Side-chain changes in a nanobody modelled against a DinB-like protein

The site on this DinB-like domain-containing protein from Bacteroidota posed a mixed chemical problem. Its helices and loops placed aromatic rings among acidic and basic side chains, so a binder had to cover nonpolar surface without stranding polar groups away from water. Mutations in a 117-residue nanobody were tested against the best design so far, called the reference. All structures and changes in binding were computed, not measured.

Target sequence: MLTRPKKGEFAPNYSDYINKTEGENVADLIANYSGLLNQFVNDLPEHKANYAYAPGKWTVKDVLQHLLDAERIFTYRALRFARKDSTMLPGFEEDMYAANANAAQRSLQSLKEEFVSVRKATDLFFASLRDEQLQQKGTANNYSTTVQALAFVVFGHLLHHKQILEERYLQ

Starting nanobody: QVQLVESGGGLVQSGDSLRLSCTASGRTFGINFMGWYRQAPGKRRELVADISDMGSTNYADSVKGRFTISRDNTKDTVYLQMNSLKPEDTAVYYCNAYGLVNQKEYWGKGTQVTVSS

This is the structural model for those sequences.
Amino acid sequence: MLTRPKKGEFAPNYSDYINKTEGENVADLIANYSGLLNQFVNDLPEHKANYAYAPGKWTVKDVLQHLLDAERIFTYRALRFARKDSTMLPGFEEDMYAANANAAQRSLQSLKEEFVSVRKATDLFFASLRDEQLQQKGTANNYSTTVQALAFVVFGHLLHHKQILEERYLQ
Amino acid sequence: QVQLVESGGGLVQSGDSLRLSCTASGRTFGINFMGWYRQAPGKRRELVADISDMGSTNYADSVKGRFTISRDNTKDTVYLQMNSLKPEDTAVYYCNAYGLVNQKEYWGKGTQVTVSS
Repeated sequence: MLTRPKKGEFAPNYSDYINKTEGENVADLIANYSGLLNQFVNDLPEHKANYAYAPGKWTVKDVLQHLLDAERIFTYRALRFARKDSTMLPGFEEDMYAANANAAQRSLQSLKEEFVSVRKATDLFFASLRDEQLQQKGTANNYSTTVQALAFVVFGHLLHHKQILEERYLQ
Repeated sequence: QVQLVESGGGLVQSGDSLRLSCTASGRTFGINFMGWYRQAPGKRRELVADISDMGSTNYADSVKGRFTISRDNTKDTVYLQMNSLKPEDTAVYYCNAYGLVNQKEYWGKGTQVTVSS
């Protein structure tokens, strides 16, 4: 029934993330990527946990913490939109989130365990939605986006950071 | 916190080229877009060009074909190559950065570009 998000169904800024995904609908994305992403994160090496490729850049732990925070926020937005909540949702101070996350004090294993759990909850949430709910639009900090487009952004954002980790951290 | 520092502005003649650069410092994770806006005297600030961390570009119609934006993500630096400059390109050029997840904008202090005939 539903196909990929189309122009006009998401903030233009999300196009790059959506375009990283292959698949026609949320079920395809879950099938194509959820196992692959969990395996990738589970295989992250302990000796790289605090590595950053240059001064001032994220460590591997910082990247994982960011993925967790982003997924919770995207899913929170998707939840509000799927419930037809028309409230304009605010942005947030990401550097304050990072400063207060204390990712350096967490073990890599703790972050991996949380990642798998958050990913499962997110997949179950999106799988529970009817096509009508996936087509609901909402606004977060002046950007209008459908629930389905947010689901694609979740996977695209994960794939983007997977590529960064592979290219700049794990070589 | 994130700070943006522009360089490369100046006074040039019509037809000349200039290259602007902008470097982000501080906690720069979460910045997805970098680019430039400009504001001429008496006018509203307008987008000139931006570029995503994946390389997607967007240009104002008035600069297409003359300006090229590029980005070095490892240095958190964005560049604007401005060719075939016209007097109407005269403005203060402001570096801008934007985070999609946090939906937060950051602005530089601006650099003056003046194009004389």

Numbering runs sequentially along each chain and follows no antibody scheme. Residues belong to the nanobody unless marked as the target's.

The first variant combined F to E at position 29, in CDR1, with K to A at position 104, in CDR3. F29 had rested against target W58, E94 and A98, and K104 had formed a salt bridge with target E93. Predicted binding was better than that of the starting design, and this variant became the reference. E29 lay against target K57 and W58 and hydrogen-bonded to target Y53 and the target W58 backbone, while A104 still touched target E93. Glutamate probably suited these hydrogen-bond donors and the nearby positive charge, although the two mutations' effects were not separated.

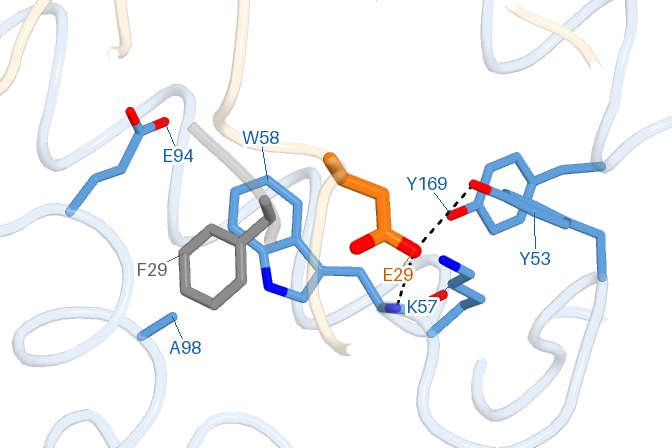
F to E at position 29 near target Y53, K57, W58 and E94, with the old side chain gray, the new one orange and target residues blue. Here and below, any dashes link polar atoms that lie close in one sampled model; the text goes by what most predictions agree on, which may be fewer bonds.

T to Y at position 28 replaced a CDR1 threonine that hydrogen-bonded to target K57. The mutation seemed to diminish predicted affinity. The tyrosine instead bonded to target E94 and touched target D95, while F33 lost contact with target Y17. The new interactions apparently did not repay those given up.

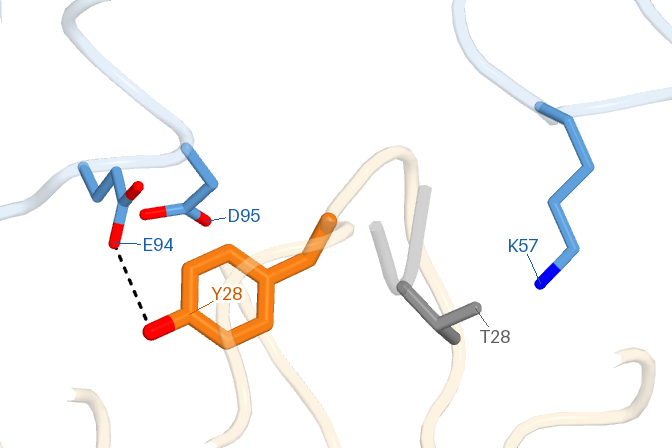
T to Y at position 28, with target K57, E94 and D95.

E to F at position 29 was paired with N to D at position 32. E29 had bonded to target Y53 and W58, and N32, also in CDR1, to target Y17. Modelled binding deteriorated sharply versus the reference, and the nanobody could not be placed reliably. Because the starting design had accommodated F29, suspicion fell on the new charge at position 32, but that mutation was not tested alone.

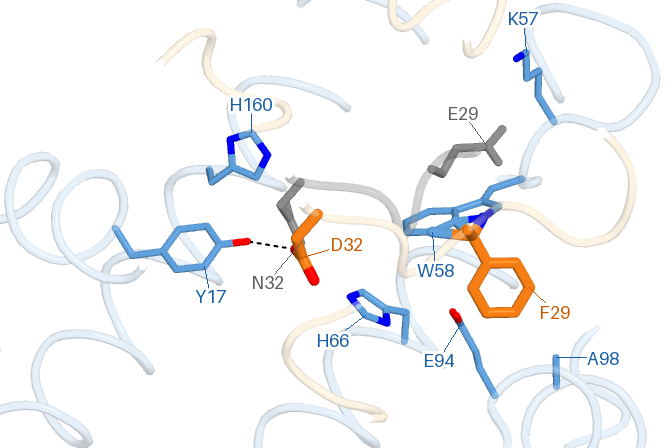
E to F at position 29 and N to D at position 32, with target Y17, K57, W58 and E94.

Y to F at position 98 removed the hydroxyl from a CDR3 ring that only grazed target N13 and Y143. In silico, affinity declined relative to the reference. F98 settled against target Y143, but T28 lost its bond to target K57, and N32 and F33 lost their packing against target Y17. A closer fit in CDR3 may have come at the expense of CDR1.

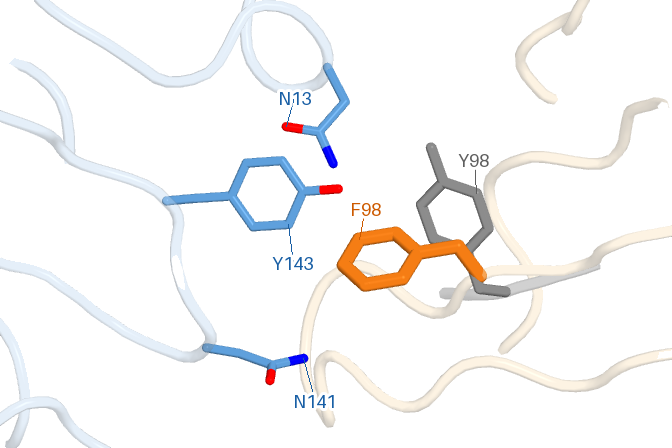
Y to F at position 98, with target N13, N141 and Y143.

N to D at position 102 altered a CDR3 residue that lay along target F92, E93 and E94, sharing a backbone-to-backbone hydrogen bond with the first of these. Computed binding was worse than that of the reference. D102 lost that bond, though it formed others with target E94 and N141. A carboxylate was probably unwelcome beside two glutamates.

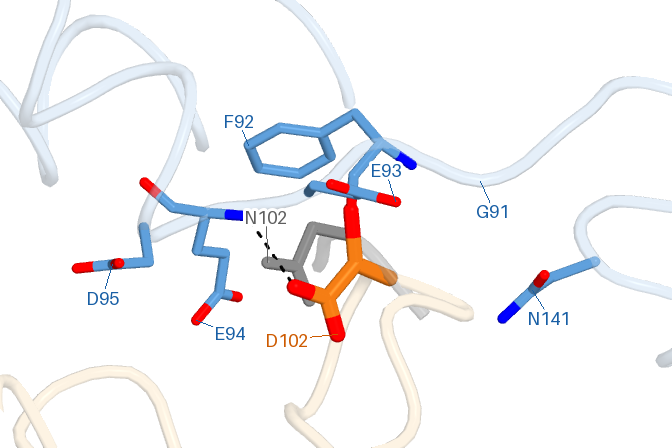
N to D at position 102, with target F92, E93, E94 and N141.

F to T at position 33 exchanged a CDR1 ring, seated against target N13 and Y17, for a small polar side chain. This appeared to reduce predicted affinity greatly. T33 scarcely reached target N13 and no longer met target Y17, and R27 and T28 also lost contacts. New hydrogen bonds elsewhere did not compensate, suggesting that the ring both covered target surface and helped position CDR1.

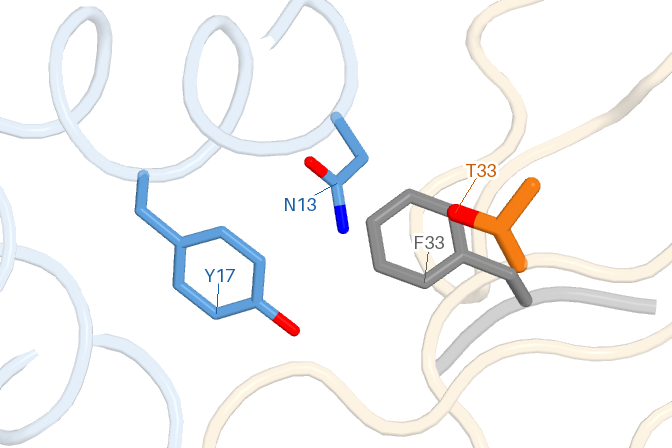
F to T at position 33, with target N13 and Y17.

The next variant carried E to L at position 29 and V to T at position 101. E29 had bonded to target Y53 and W58, while V101, in CDR3, had nestled among target A70, I73, F74 and F92. Predicted binding fell far below that of the reference, and no dependable bound structure emerged. Leucine could not supply glutamate's hydrogen bonds, and threonine would have brought a hydroxyl into a nonpolar pocket. Either might have been responsible.

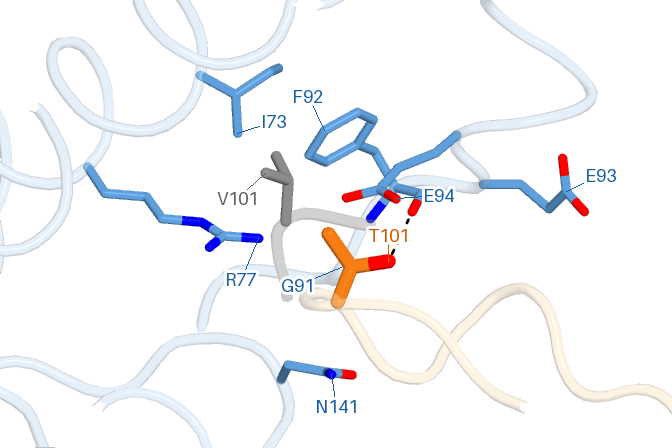
V to T at position 101, with target I73, R77, F92 and E94.

G to T at position 30 added a side chain where CDR1 had only brushed target W58 and E94. The variant's computed affinity declined relative to the reference. T30 pressed against both residues, and R27 gained a salt bridge with target D62, so the contacts did not explain the result. The loop may have needed glycine's backbone freedom.

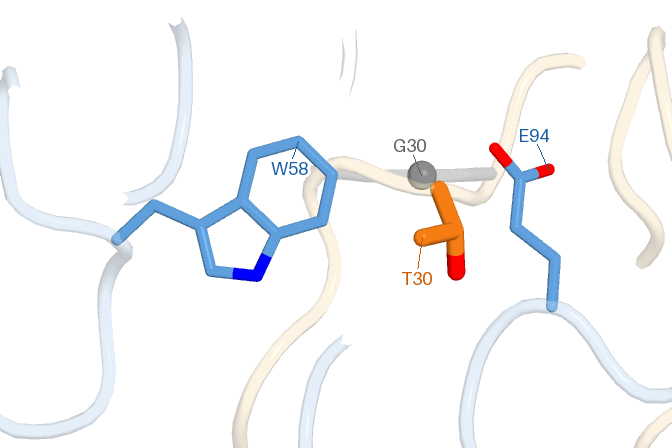
G to T at position 30, with target W58 and E94.

N to G at position 102 removed the side chain that lay along target F92, E93 and E94. Predicted binding was better than that of the reference, and the variant, carrying E29, G102 and A104, took its place. G102 kept the backbone bond to target F92 and made another to target E94. Glycine plausibly let the main chain fit this target loop more closely, without the charge that aspartate had introduced.

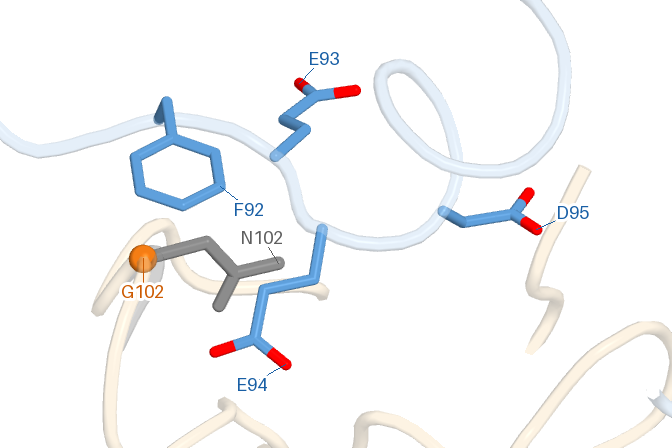
N to G at position 102, with target F92, E93, E94 and D95.

Y to F at position 98 was then made in the new reference, where Y98 still made only glancing contact with target N13 and Y143. The mutation seemed to weaken modelled affinity. As before, F98 met target Y143 while F33 parted from target Y17, and this time R27 lost a salt bridge with target D95. The repetition supported a trade-off with CDR1, although the hydroxyl's role remained unclear.

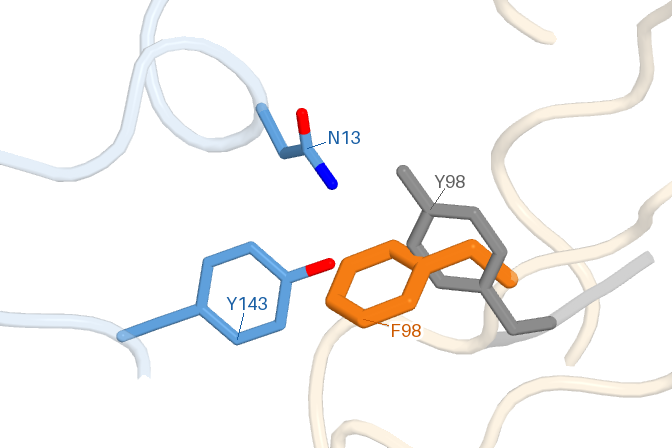
Y to F at position 98, with target N13 and Y143.

F to L at position 33 was combined with L to P at position 100. F33 had contacted target N13 and Y17, and L100, in CDR3, had sat among target Y14, Y17, F74 and H157. Computed binding deteriorated severely versus the reference. L33 retained only a marginal contact with target N13. P100 kept both target tyrosines and gained a backbone bond to target Y14, but lost target F74 and H157. Both mutations reduced packing, and proline may also have constrained the loop, so neither could be singled out.

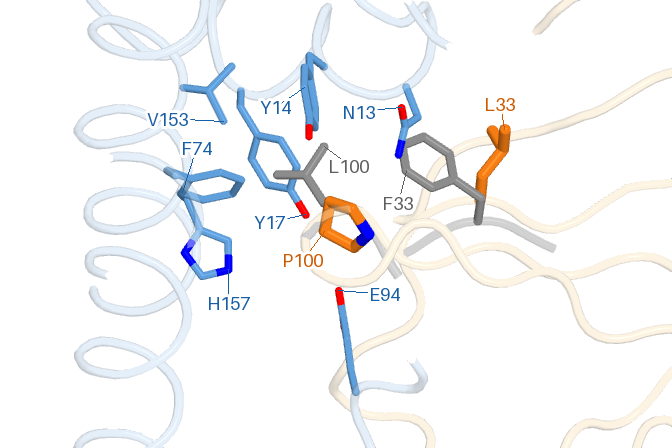
F to L at position 33 and L to P at position 100, with target N13, Y14, Y17, F74 and H157.

V to Y at position 101 enlarged a residue surrounded by target A70, I73, F74, F92 and H157, whose backbone bonded to target R77 and E94. In silico, affinity dropped steeply relative to the reference. No trustworthy arrangement of the complex was found. The simplest inference was that a pocket suited to valine could not accept a large ring with a polar tip.

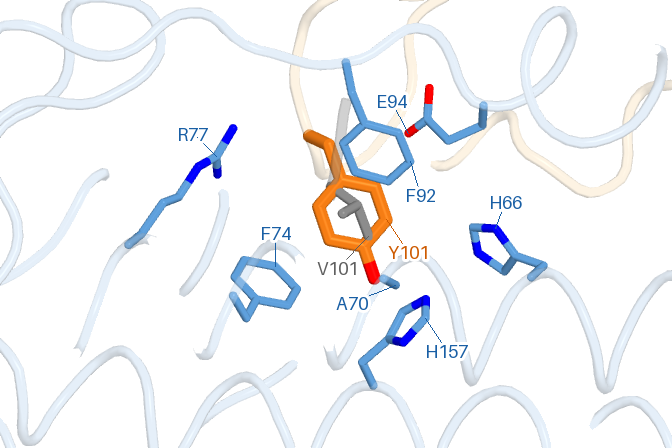
V to Y at position 101, with target A70, F74, R77, F92 and H157.

M to Q at position 54 changed a CDR2 residue lying against target D16, Y17, K20 and H160. Expected binding was far worse than that of the reference. Q54 stayed with the charged pair, target D16 and K20, but lost the rings of target Y17 and H160. Since the two side chains are similar in length, methionine's nonpolar, polarizable thioether was probably what suited those rings.

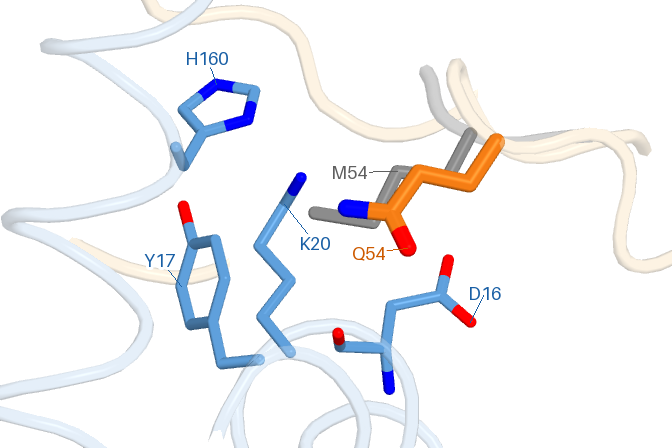
M to Q at position 54, with target D16, Y17, K20 and H160.

Y to F at position 98 was next joined by G to N at position 99. Both original residues had made only light contact, Y98 with target N13 and Y143, and G99 with target E94. Together the mutations appeared to diminish predicted affinity greatly. F98 leaned on target Y143 and N99 on target E94, but CDR1 lost polar links to target Y53, K57 and D95. The decline exceeded that with F98 alone, suggesting an added cost from replacing glycine.

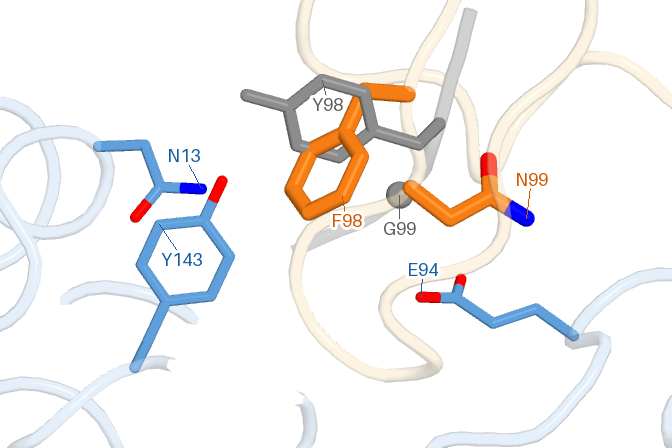
Y to F at position 98 and G to N at position 99, with target N13, E94 and Y143.

E to A at position 29 shortened the side chain that lay against target K57 and bonded to target Y53 and the target W58 backbone. Modelled binding deteriorated versus the reference. A29 touched only target W58, and G26 lost its backbone bond to target K57. This single mutation supported the idea that glutamate's reach and polar end helped hold CDR1 to the target.

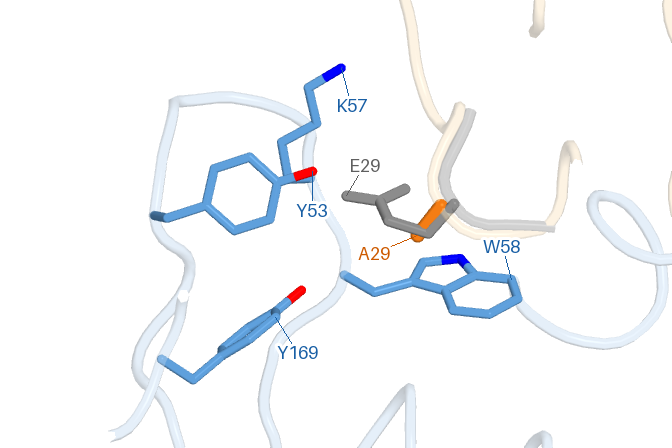
E to A at position 29, with target Y53, K57, W58 and Y169.

F to W at position 33 came with S to H at position 52. F33 had rested on target N13 and Y17, and S52, in CDR2, had hydrogen-bonded to target D16. Computed affinity declined sharply relative to the reference, and the complex was too uncertain for contacts to be assigned. Both replacements were bulkier, so crowding at either position was plausible.

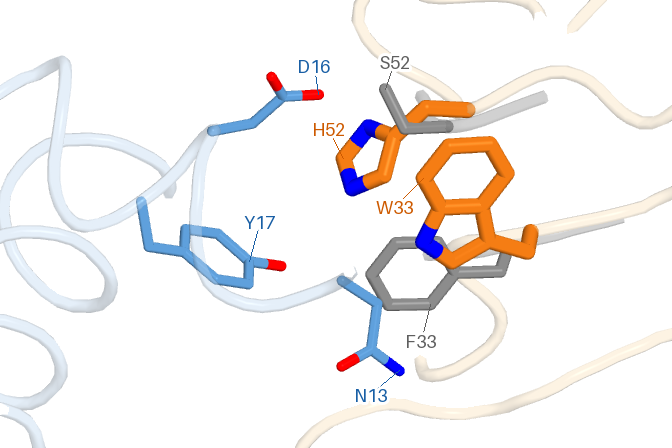
F to W at position 33 and S to H at position 52, with target N13, D16 and Y17.

Y to D at position 98 was paired with Q to L at position 103. Y98 had skimmed target N13 and Y143, while Q103, also in CDR3, had lain against target N141 and Y143. Predicted binding was far worse than that of the reference. D98 remained at the margin, and L103 kept a backbone bond to target N141 while exchanging target Y143 for target Y14, R77 and A140. CDR1 again lost its links to target Y53, K57 and D95, hinting that one or both mutations had shifted the nanobody's seating.

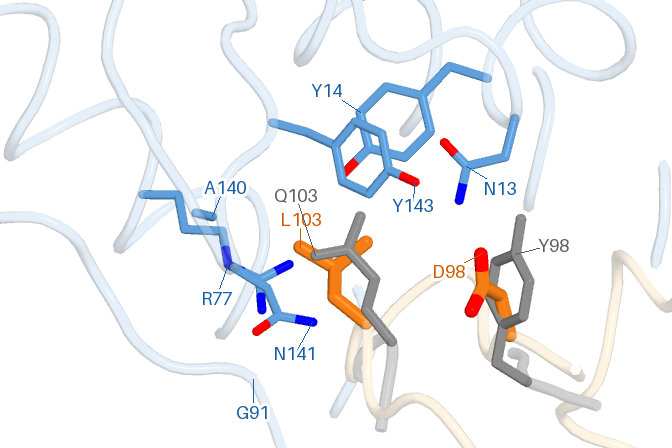
Y to D at position 98 and Q to L at position 103, with target N13, Y14, R77, A140, N141 and Y143.

The best design overall carried F to E at position 29, N to G at position 102 and K to A at position 104. Its predicted binding was far better than that of the starting nanobody, and its interface was modelled with moderate confidence.

Final nanobody: QVQLVESGGGLVQSGDSLRLSCTASGRTEGINFMGWYRQAPGKRRELVADISDMGSTNYADSVKGRFTISRDNTKDTVYLQMNSLKPEDTAVYYCNAYGLVGQAEYWGKGTQVTVSS

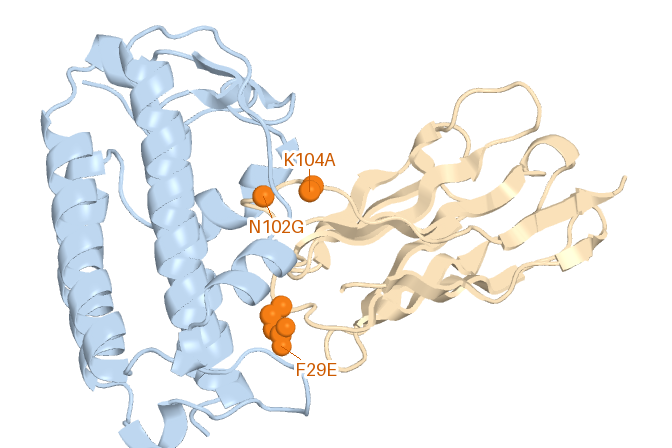
The final complex, with the target pale blue, the nanobody pale orange and the side chains that differ from the start as orange spheres.

For this target, the predictions favored a nonpolar core bordered by well-matched polar contacts. The core comprised a compact V101 in the pocket around target F74 and F92, with L100, an aromatic F33 and a flexible M54 gathered around target Y17. At the border, they favored glutamate at position 29 facing target Y53, K57 and W58, and glycine at position 102 for backbone pairing with target F92. Small hydrogen-bonding residues were retained at positions 28, 32 and 52, though the last two, like position 104, were changed only in combination.

The predictions argued against polar replacements or large size changes in the core, a negative charge beside target E93 and E94, and replacing G30, Y98 or probably G99. They also cautioned against judging a mutation by its local contacts, since several variants gained packing in CDR3 while losing the CDR1 interactions that appeared to steady the interface.